# Exploring a nanobody interface with a HicB antitoxin

The target is a type II toxin-antitoxin system HicB family antitoxin from Vagococcus.

Target sequence, possibly one domain of the protein: MKKIYPAVFSEEEAGGYYIQFPDLEGNGTQGDTLEEGLDFASDYLGIVLSDLVEHNESLPKPSNIKDISVKDDEFVTLIEVDLSEYIQDNRLSRTNTNIPVWLKTRAEKQGINFSKLLTEALMNKLEV

Starting nanobody binder, numbered sequentially like the target: QVQLQESGGGLVQAGGSLRLSCKASGITEGIHIMTWYRQAPGKERELVALISRSQKSRTVDSVKGRFTISRDNVQNTVYLEMNNLKPEDTAVYYCNAYDRWESVNYWGQGTQVTVSS

Predicted starting complex, target first:
Amino acid sequence: MKKIYPAVFSEEEAGGYYIQFPDLEGNGTQGDTLEEGLDFASDYLGIVLSDLVEHNESLPKPSNIKDISVKDDEFVTLIEVDLSEYIQDNRLSRTNTNIPVWLKTRAEKQGINFSKLLTEALMNKLEV
Amino acid sequence: QVQLQESGGGLVQAGGSLRLSCKASGITEGIHIMTWYRQAPGKERELVALISRSQKSRTVDSVKGRFTISRDNVQNTVYLEMNNLKPEDTAVYYCNAYDRWESVNYWGQGTQVTVSS
């Protein structure tokens, strides 16, 4: 369950970075080095997005990186997170459904994972 | 319409422990993330730890293993357990809450932590 959002890194006076996500509300996060900043940005993204999912809210649409303006001491980059690592109730549940036999037979012959495909389709429909 | 009250600061010897508290009052339904910051004399304010309503948290590497953040959603209180304190932990510690509904940051007045050698 991979999510990608742009983040703005601003240099702090004492060194390190202040990191803010244009599409997320809040103070963002910080890091003392670029490596720590990238790690904290990913963790912050996972924490904020998983809180929205678990409280039945839609995820904000990511801004296009080209549309983000930065100052002289700032740069923008893409931050990736695997949201499945942050969801507390990510347990699998059984759901029974009916599909046409011809479709089921062809899908099984191609080795299609029905659970994975259904999960992806539902996530798309729910905008998560 | 949110007020934050920190408590639990004080003077402690190196190696000691303190427990900071931050109680949020008022209309708190829009508060998703609560954060502890600190500011040492002559330095910029820095993030220490944050925690979500779902109890997911992150603590900065410099205090990892020594500081623990926790949250009581019934009492609307966030705690910072500080162990094995060092003189470099001396700072004013601030509680922050971002209200998603009003798009406003709320800050407490701060609580002083002083660690002597």

All structures here are predicted, and every binding outcome is computed from their interfaces rather than measured.

## 1. I33S

What happens when the binder's Ile33, in CDR1, becomes a small, polar serine? I33S is predicted to destabilize the complex severely relative to the starting design, which remains the incumbent, the best design so far. Ile33 rests against Val48 on a target helix, whereas the mutant cannot be placed on the target with confidence. Serine probably offers too little nonpolar surface to cover the valine.

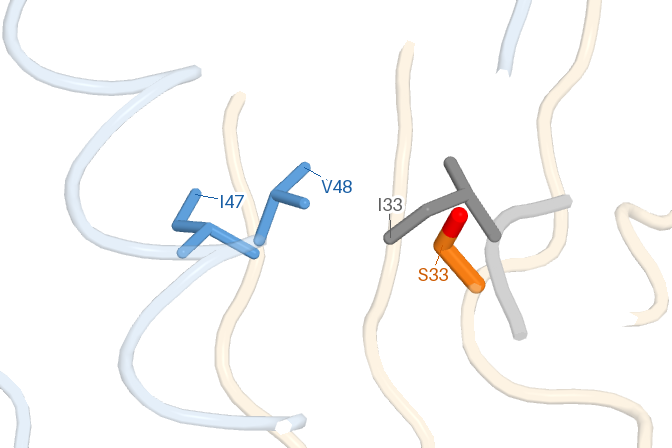
The I33S site beside target Ile47 and Val48, with the old side chain gray, the new one orange and target residues blue. Only one of the repeated predictions is pictured each time, with dashes for its possible hydrogen bonds; the text follows the consensus of the predictions, so the two can differ.

## 2. Y98H

How does histidine fare in place of the binder's Tyr98, in CDR3? The replacement is computed to be unfavorable and is dropped. Both rings lie against Glu25 and Gly26 in a target loop. Glycine has no side chain and leaves its backbone open to a flat ring, so the smaller, more polar histidine may cover this surface less well.

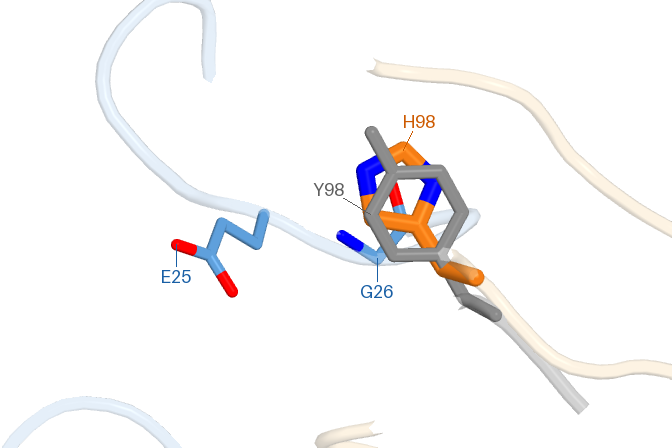
Y98H with target Glu25 and Gly26.

## 3. Y98W

And what does tryptophan do at the same position? Y98W is predicted to stabilize the complex, and this mutant becomes the incumbent. The target partners are still Glu25 and Gly26, although the binder's His32 loses a hydrogen bond to target Asp51. A plausible reading is that the double ring covers more of the loop, outweighing that loss.

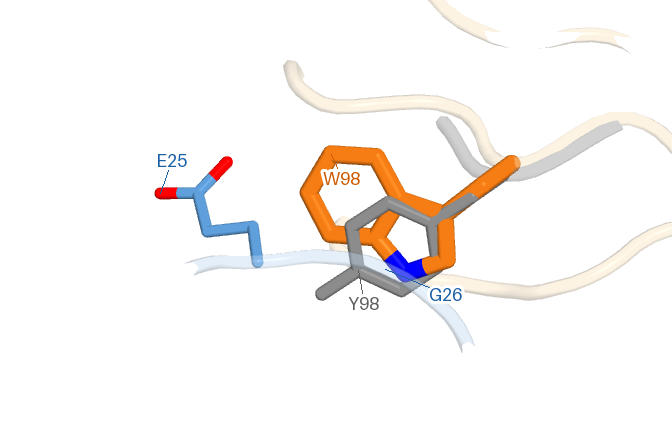
Y98W with target Glu25 and Gly26.

## 4. H32K

Does it matter if the binder's His32, in CDR1, becomes a positively charged lysine? H32K is computed to be about neutral, so the Y98W incumbent stays. His32 only grazes target Asp51 and Glu57, while Lys32 lies against Glu25 and Leu52 and forms salt bridges with Glu25 and Glu57. Elsewhere, binder Asp61 loses contact with target Glu36. The new bridges may add little because the binder's Arg100 already pairs with both glutamates.

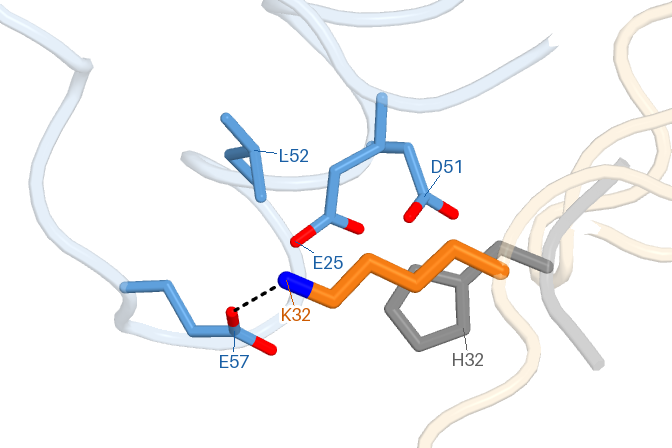
H32K with target Glu25, Asp51, Leu52 and Glu57.

## 5. W98F

What follows from exchanging the binder's Trp98 for phenylalanine? The mutant is predicted to destabilize the complex, and tryptophan stays. Phe98 still meets target Glu25 and Gly26, and Glu25 gains a hydrogen bond from binder Ser103 while losing its salt bridge with binder Arg100. As with histidine, a single ring seems to cover the loop less effectively, though the lost bridge may also contribute.

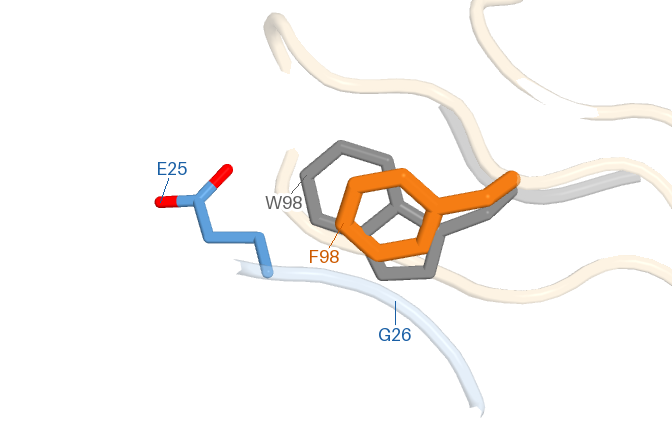
W98F with target Glu25 and Gly26.

## 6. S54Y

How does the complex respond to tyrosine at the binder's Ser54, in CDR2? S54Y is computed to be strongly unfavorable and is discarded. Ser54 hydrogen-bonds to Asp51 and Glu54 on a target helix, but with tyrosine the prediction finds no reliable binding arrangement. Both residues carry a hydroxyl, yet tyrosine holds it beyond a bulky ring, probably too far out for these bonds.

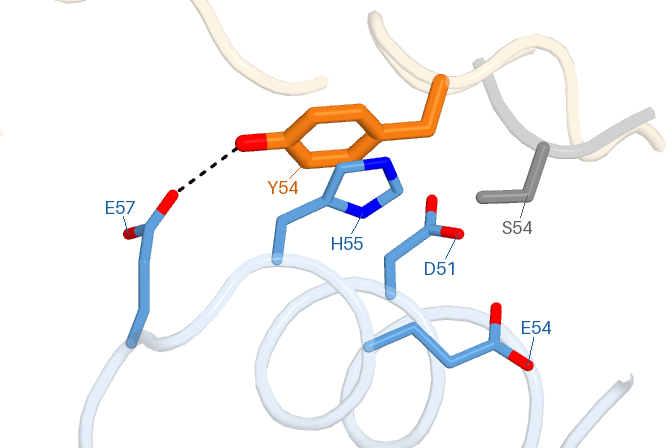
S54Y with target Asp51, Glu54, His55 and Glu57.

## 7. N105D

What is the effect of a negative charge at the binder's Asn105, in CDR3? N105D is predicted to leave stability essentially unchanged and is not carried forward. Aspartate has nearly the shape of asparagine and keeps the hydrogen bond to Asn27 in the target loop, while binder Arg100 gains packing against target Glu57. The bond to Asn27 apparently works with either a neutral or a charged partner.

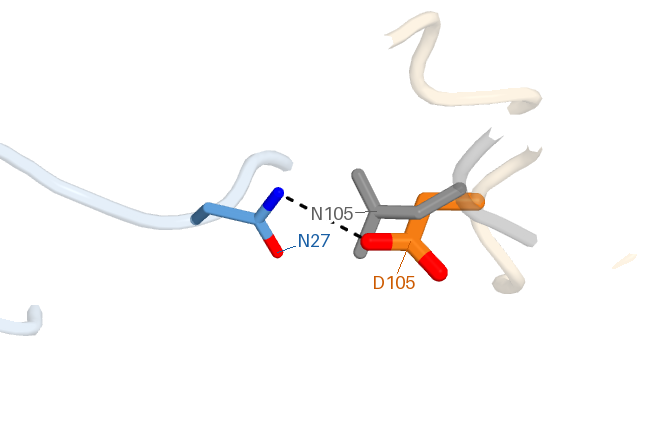
N105D with target Asn27.

## 8. S52T

What difference does one methyl group make, when the binder's Ser52 in CDR2 becomes threonine? The replacement is predicted to destabilize the complex sharply, so serine stays. Thr52 still touches target Asp51, but other contacts disappear: binder Ser54 loses its hydrogen bond to target Glu54, and binder Lys56 and Val60 lose their packing against target Tyr86 and Phe40, respectively. This suggests a tight site where a branched side chain shifts the surrounding loop.

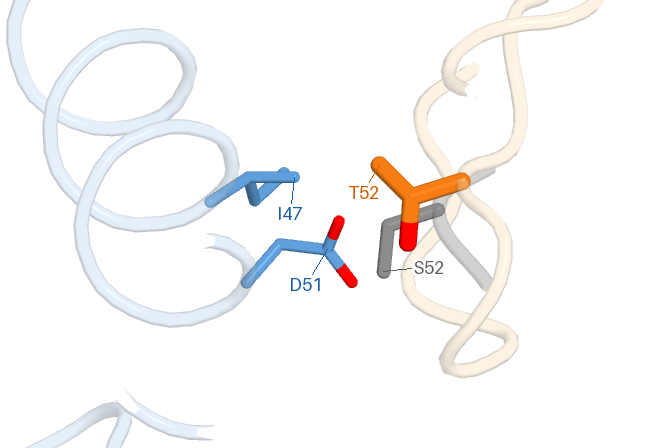
S52T with target Ile47 and Asp51.

## 9. W98Q

How does a flexible, polar glutamine compare with the binder's Trp98? W98Q is computed to be highly unfavorable, and the incumbent stands. Gln98 keeps contact with target Gly26 and hydrogen-bonds to the backbone of Asn27, but no longer lies against Glu25. The salt bridges from binder Arg53 to target Glu57 and from binder Arg100 to target Glu25 also vanish, as does the contact of binder Asp61 with target Glu36. One new hydrogen bond seems a poor substitute for a broad aromatic face.

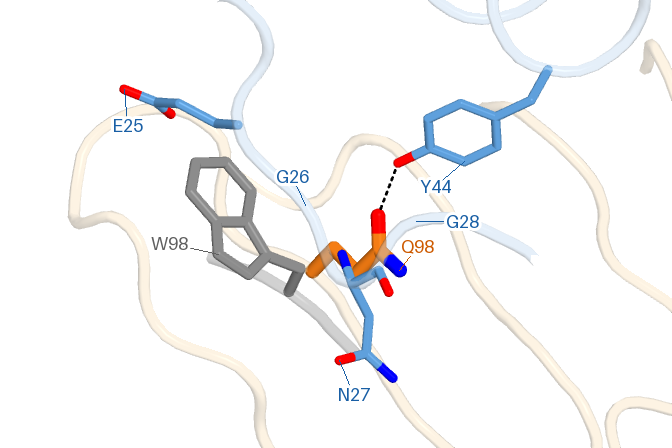
W98Q with target Glu25, Gly26, Asn27, Gly28 and Tyr44.

## 10. R53K

Are arginine and lysine interchangeable at binder position 53, in CDR2? R53K is predicted to destabilize the complex greatly and is set aside. Arg53 lies against target Asp51 and His55 and forms salt bridges with Asp51 and Glu57. Lys53 retains the His55 contact and has a backbone hydrogen bond to Asp51, but makes neither bridge. New contacts from binder His32 to Asp51 and His55 do not compensate. Arginine's broad guanidinium group probably spans the two acids in a way that lysine's single amine cannot.

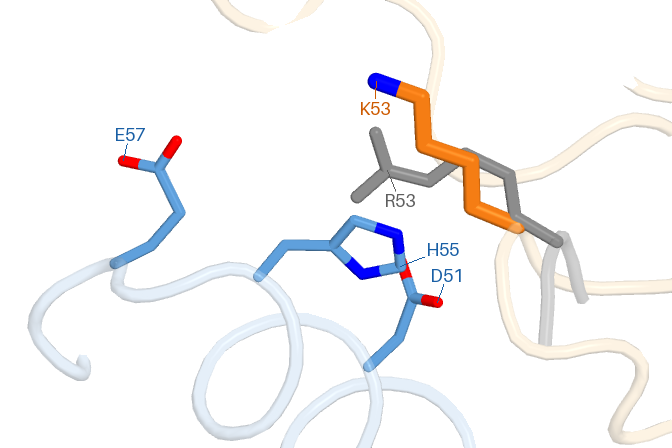
R53K with target Asp51, His55 and Glu57.

## 11. S57F

What happens when the binder's Ser57, also in CDR2, grows into phenylalanine? The mutant is computed to be neither favorable nor unfavorable to any clear degree, and the incumbent is retained. Ser57 only brushes target Asp43 and Ile47, and Phe57 only brushes Ile47. The ring appears to find room here but little surface to bury.

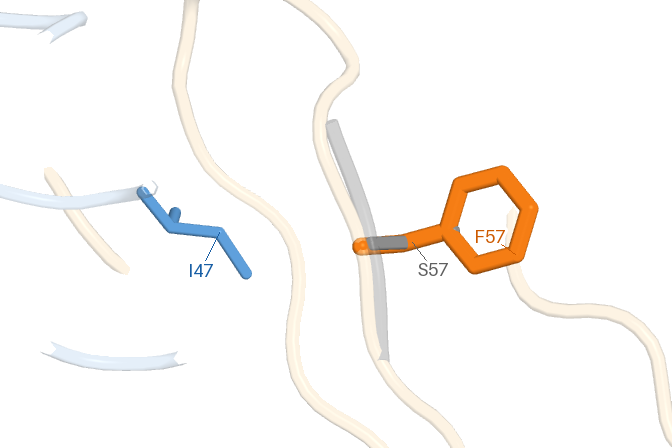
S57F with target Ile47.

## 12. R100Y

What comes of trading the binder's Arg100, in CDR3, for an uncharged tyrosine? R100Y is predicted to stabilize the complex, making Y98W+R100Y the incumbent. Arginine's salt bridges with target Glu25 and Glu57 give way to a ring that rests on Leu52 and Glu57 and hydrogen-bonds to the backbone of Ser58.

Elsewhere, binder His32 regains its hydrogen bond to target Asp51 and touches Leu52, binder Tyr37 meets target Asn27, and binder Arg53 loses both its salt bridges. The added packing may be worth more than the lost charge pairs, though so many shifts leave the cause uncertain.

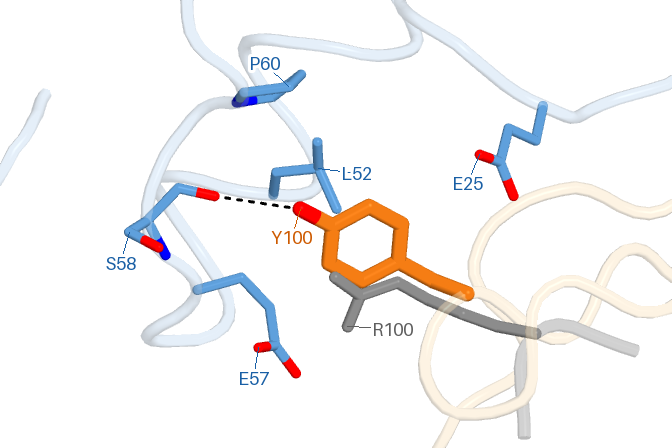
R100Y with target Glu25, Leu52, Glu57, Ser58 and Pro60.

## 13. S54Y

How does tyrosine at binder position 54 fare now that Tyr100 is present? S54Y is again computed to be strongly unfavorable, and the incumbent is unchanged. Here Ser54 hydrogen-bonds to target Asp51 and Glu54, with backbone hydrogen bonds to Asp51 and Gln88 as well. The mutant once more lacks a dependable placement on the target, which suggests that this site needs a small residue in either background.

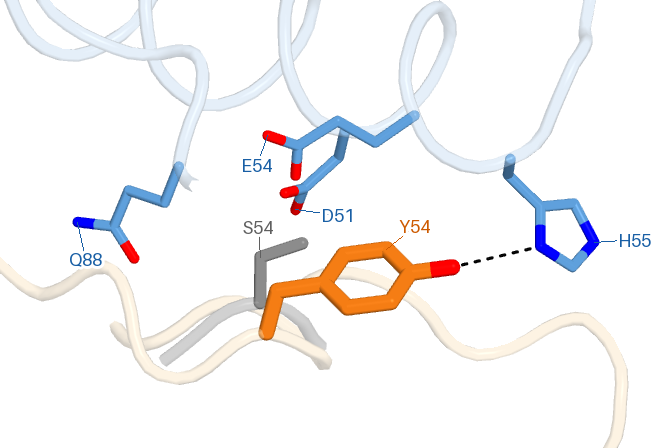
S54Y with target Asp51, Glu54, His55 and Gln88.

## 14. R58Y

What does the exchange of arginine for tyrosine do at binder position 58, in CDR2? R58Y is predicted to destabilize the complex, so arginine stays. Arg58 forms salt bridges with Asp39 and Asp43 on a target helix while lying against Phe40. Tyr58 keeps only the Phe40 contact, and binder Leu47 loses its own contact with that ring. Unlike at position 100, tyrosine gains no new partner to offset the lost bridges, which likely explains the difference.

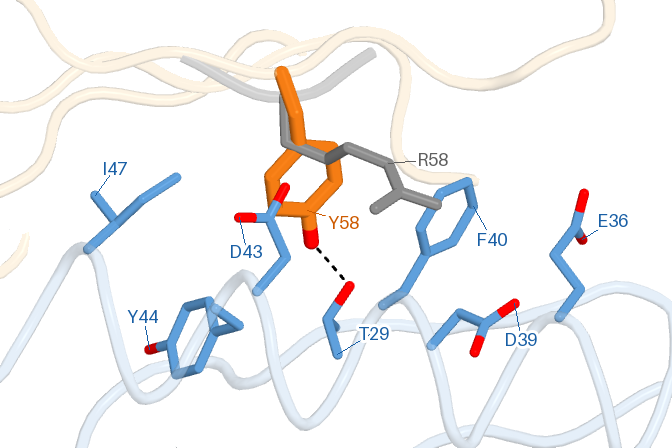
R58Y with target Thr29, Glu36, Asp39, Phe40, Asp43, Tyr44 and Ile47.

## 15. H32K

What does lysine at binder position 32 do in the Y98W+R100Y background? This time H32K is computed to be favorable, and the mutant takes over as the incumbent. His32 hydrogen-bonds to target Asp51 and touches Leu52 and His55. Lys32 keeps the Leu52 contact and forms a salt bridge with Glu57, while binder Arg53 recovers its packing and salt bridge with Asp51.

There are costs: binder Tyr37, Ser52 and Trp98 lose interactions with target Asn27, Asp51 and Leu24, respectively, and binder Glu46 comes near the like-charged target Asp32. Still, only R100Y separates this mutant from the earlier H32K, so lysine plausibly pays off once Arg100 no longer serves Glu57.

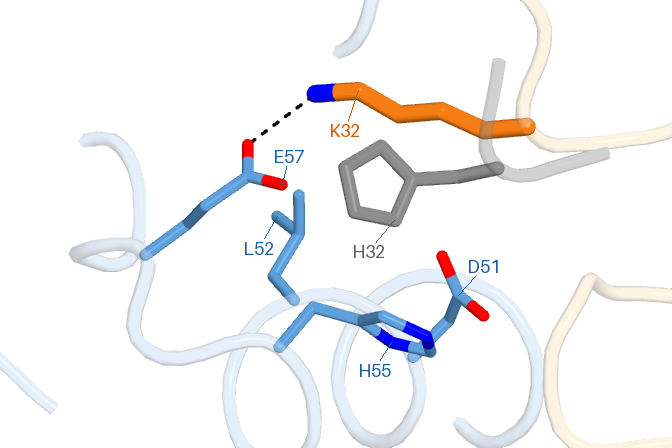
H32K with target Asp51, Leu52, His55 and Glu57.

## 16. W101D

How much changes when the binder's Trp101, in CDR3, becomes a small, acidic aspartate? W101D is predicted to have little effect on stability and is not adopted. Neither residue makes a lasting contact with the target, which probably explains why so drastic a change in chemistry matters so little.

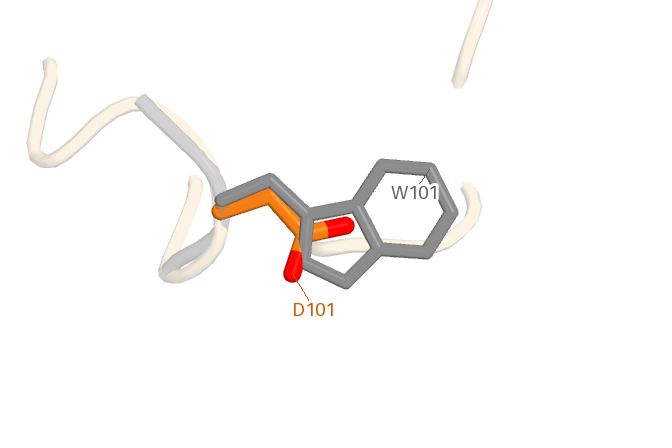
W101D, with no target residue close enough to be drawn.

## The resulting design

The best design overall is H32K+Y98W+R100Y. It is computed to be far more favorable than the start, with a confidently predicted interface.

Final sequence: QVQLQESGGGLVQAGGSLRLSCKASGITEGIKIMTWYRQAPGKERELVALISRSQKSRTVDSVKGRFTISRDNVQNTVYLEMNNLKPEDTAVYYCNAWDYWESVNYWGQGTQVTVSS

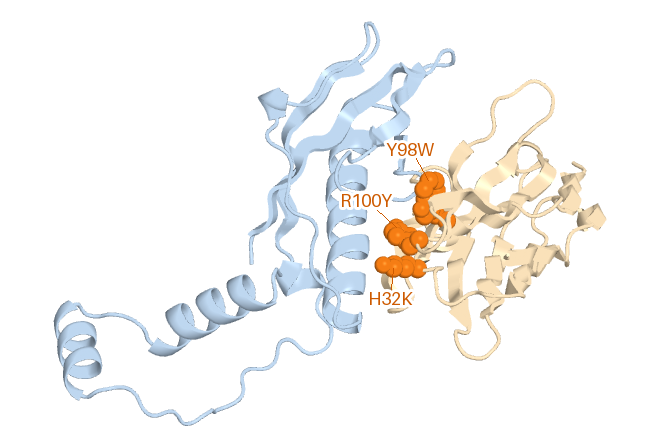
The whole final complex, with the target pale blue, the binder pale orange and side chains that differ from the start as orange spheres.

## What this target wants from a binder

The predictions favor a broad aromatic at binder position 98, over target Glu25 and Gly26, with tryptophan the best of those tried. They also favor tyrosine at 100, which in the final model lies against Glu25 and hydrogen-bonds to its backbone. Once that tyrosine is present, lysine is preferred at 32, where it reaches target Leu52 and Glu57.

Along the target's helices, the predictions favor keeping the binder's nonpolar Ile33 against Val48 and its small Ser52 and Ser54 beside Asp51. They also favor arginine at binder positions 53 and 58, the first pairing with target Asp51 and Glu57, the second with Asp39 and Asp43. Binder Leu47, Leu50 and Lys56 add further packing in the models but are untested.

The replacements to avoid, by these predictions, are those that add bulk at binder positions 52 or 54, shrink the side chain at 33 or 98, or give up the arginine at 53 or 58. The changes tried at 57, 101 and 105 make little computed difference. Although this target surface is rich in acids, positive charge appears to help only where it has the right reach and a partner that needs it.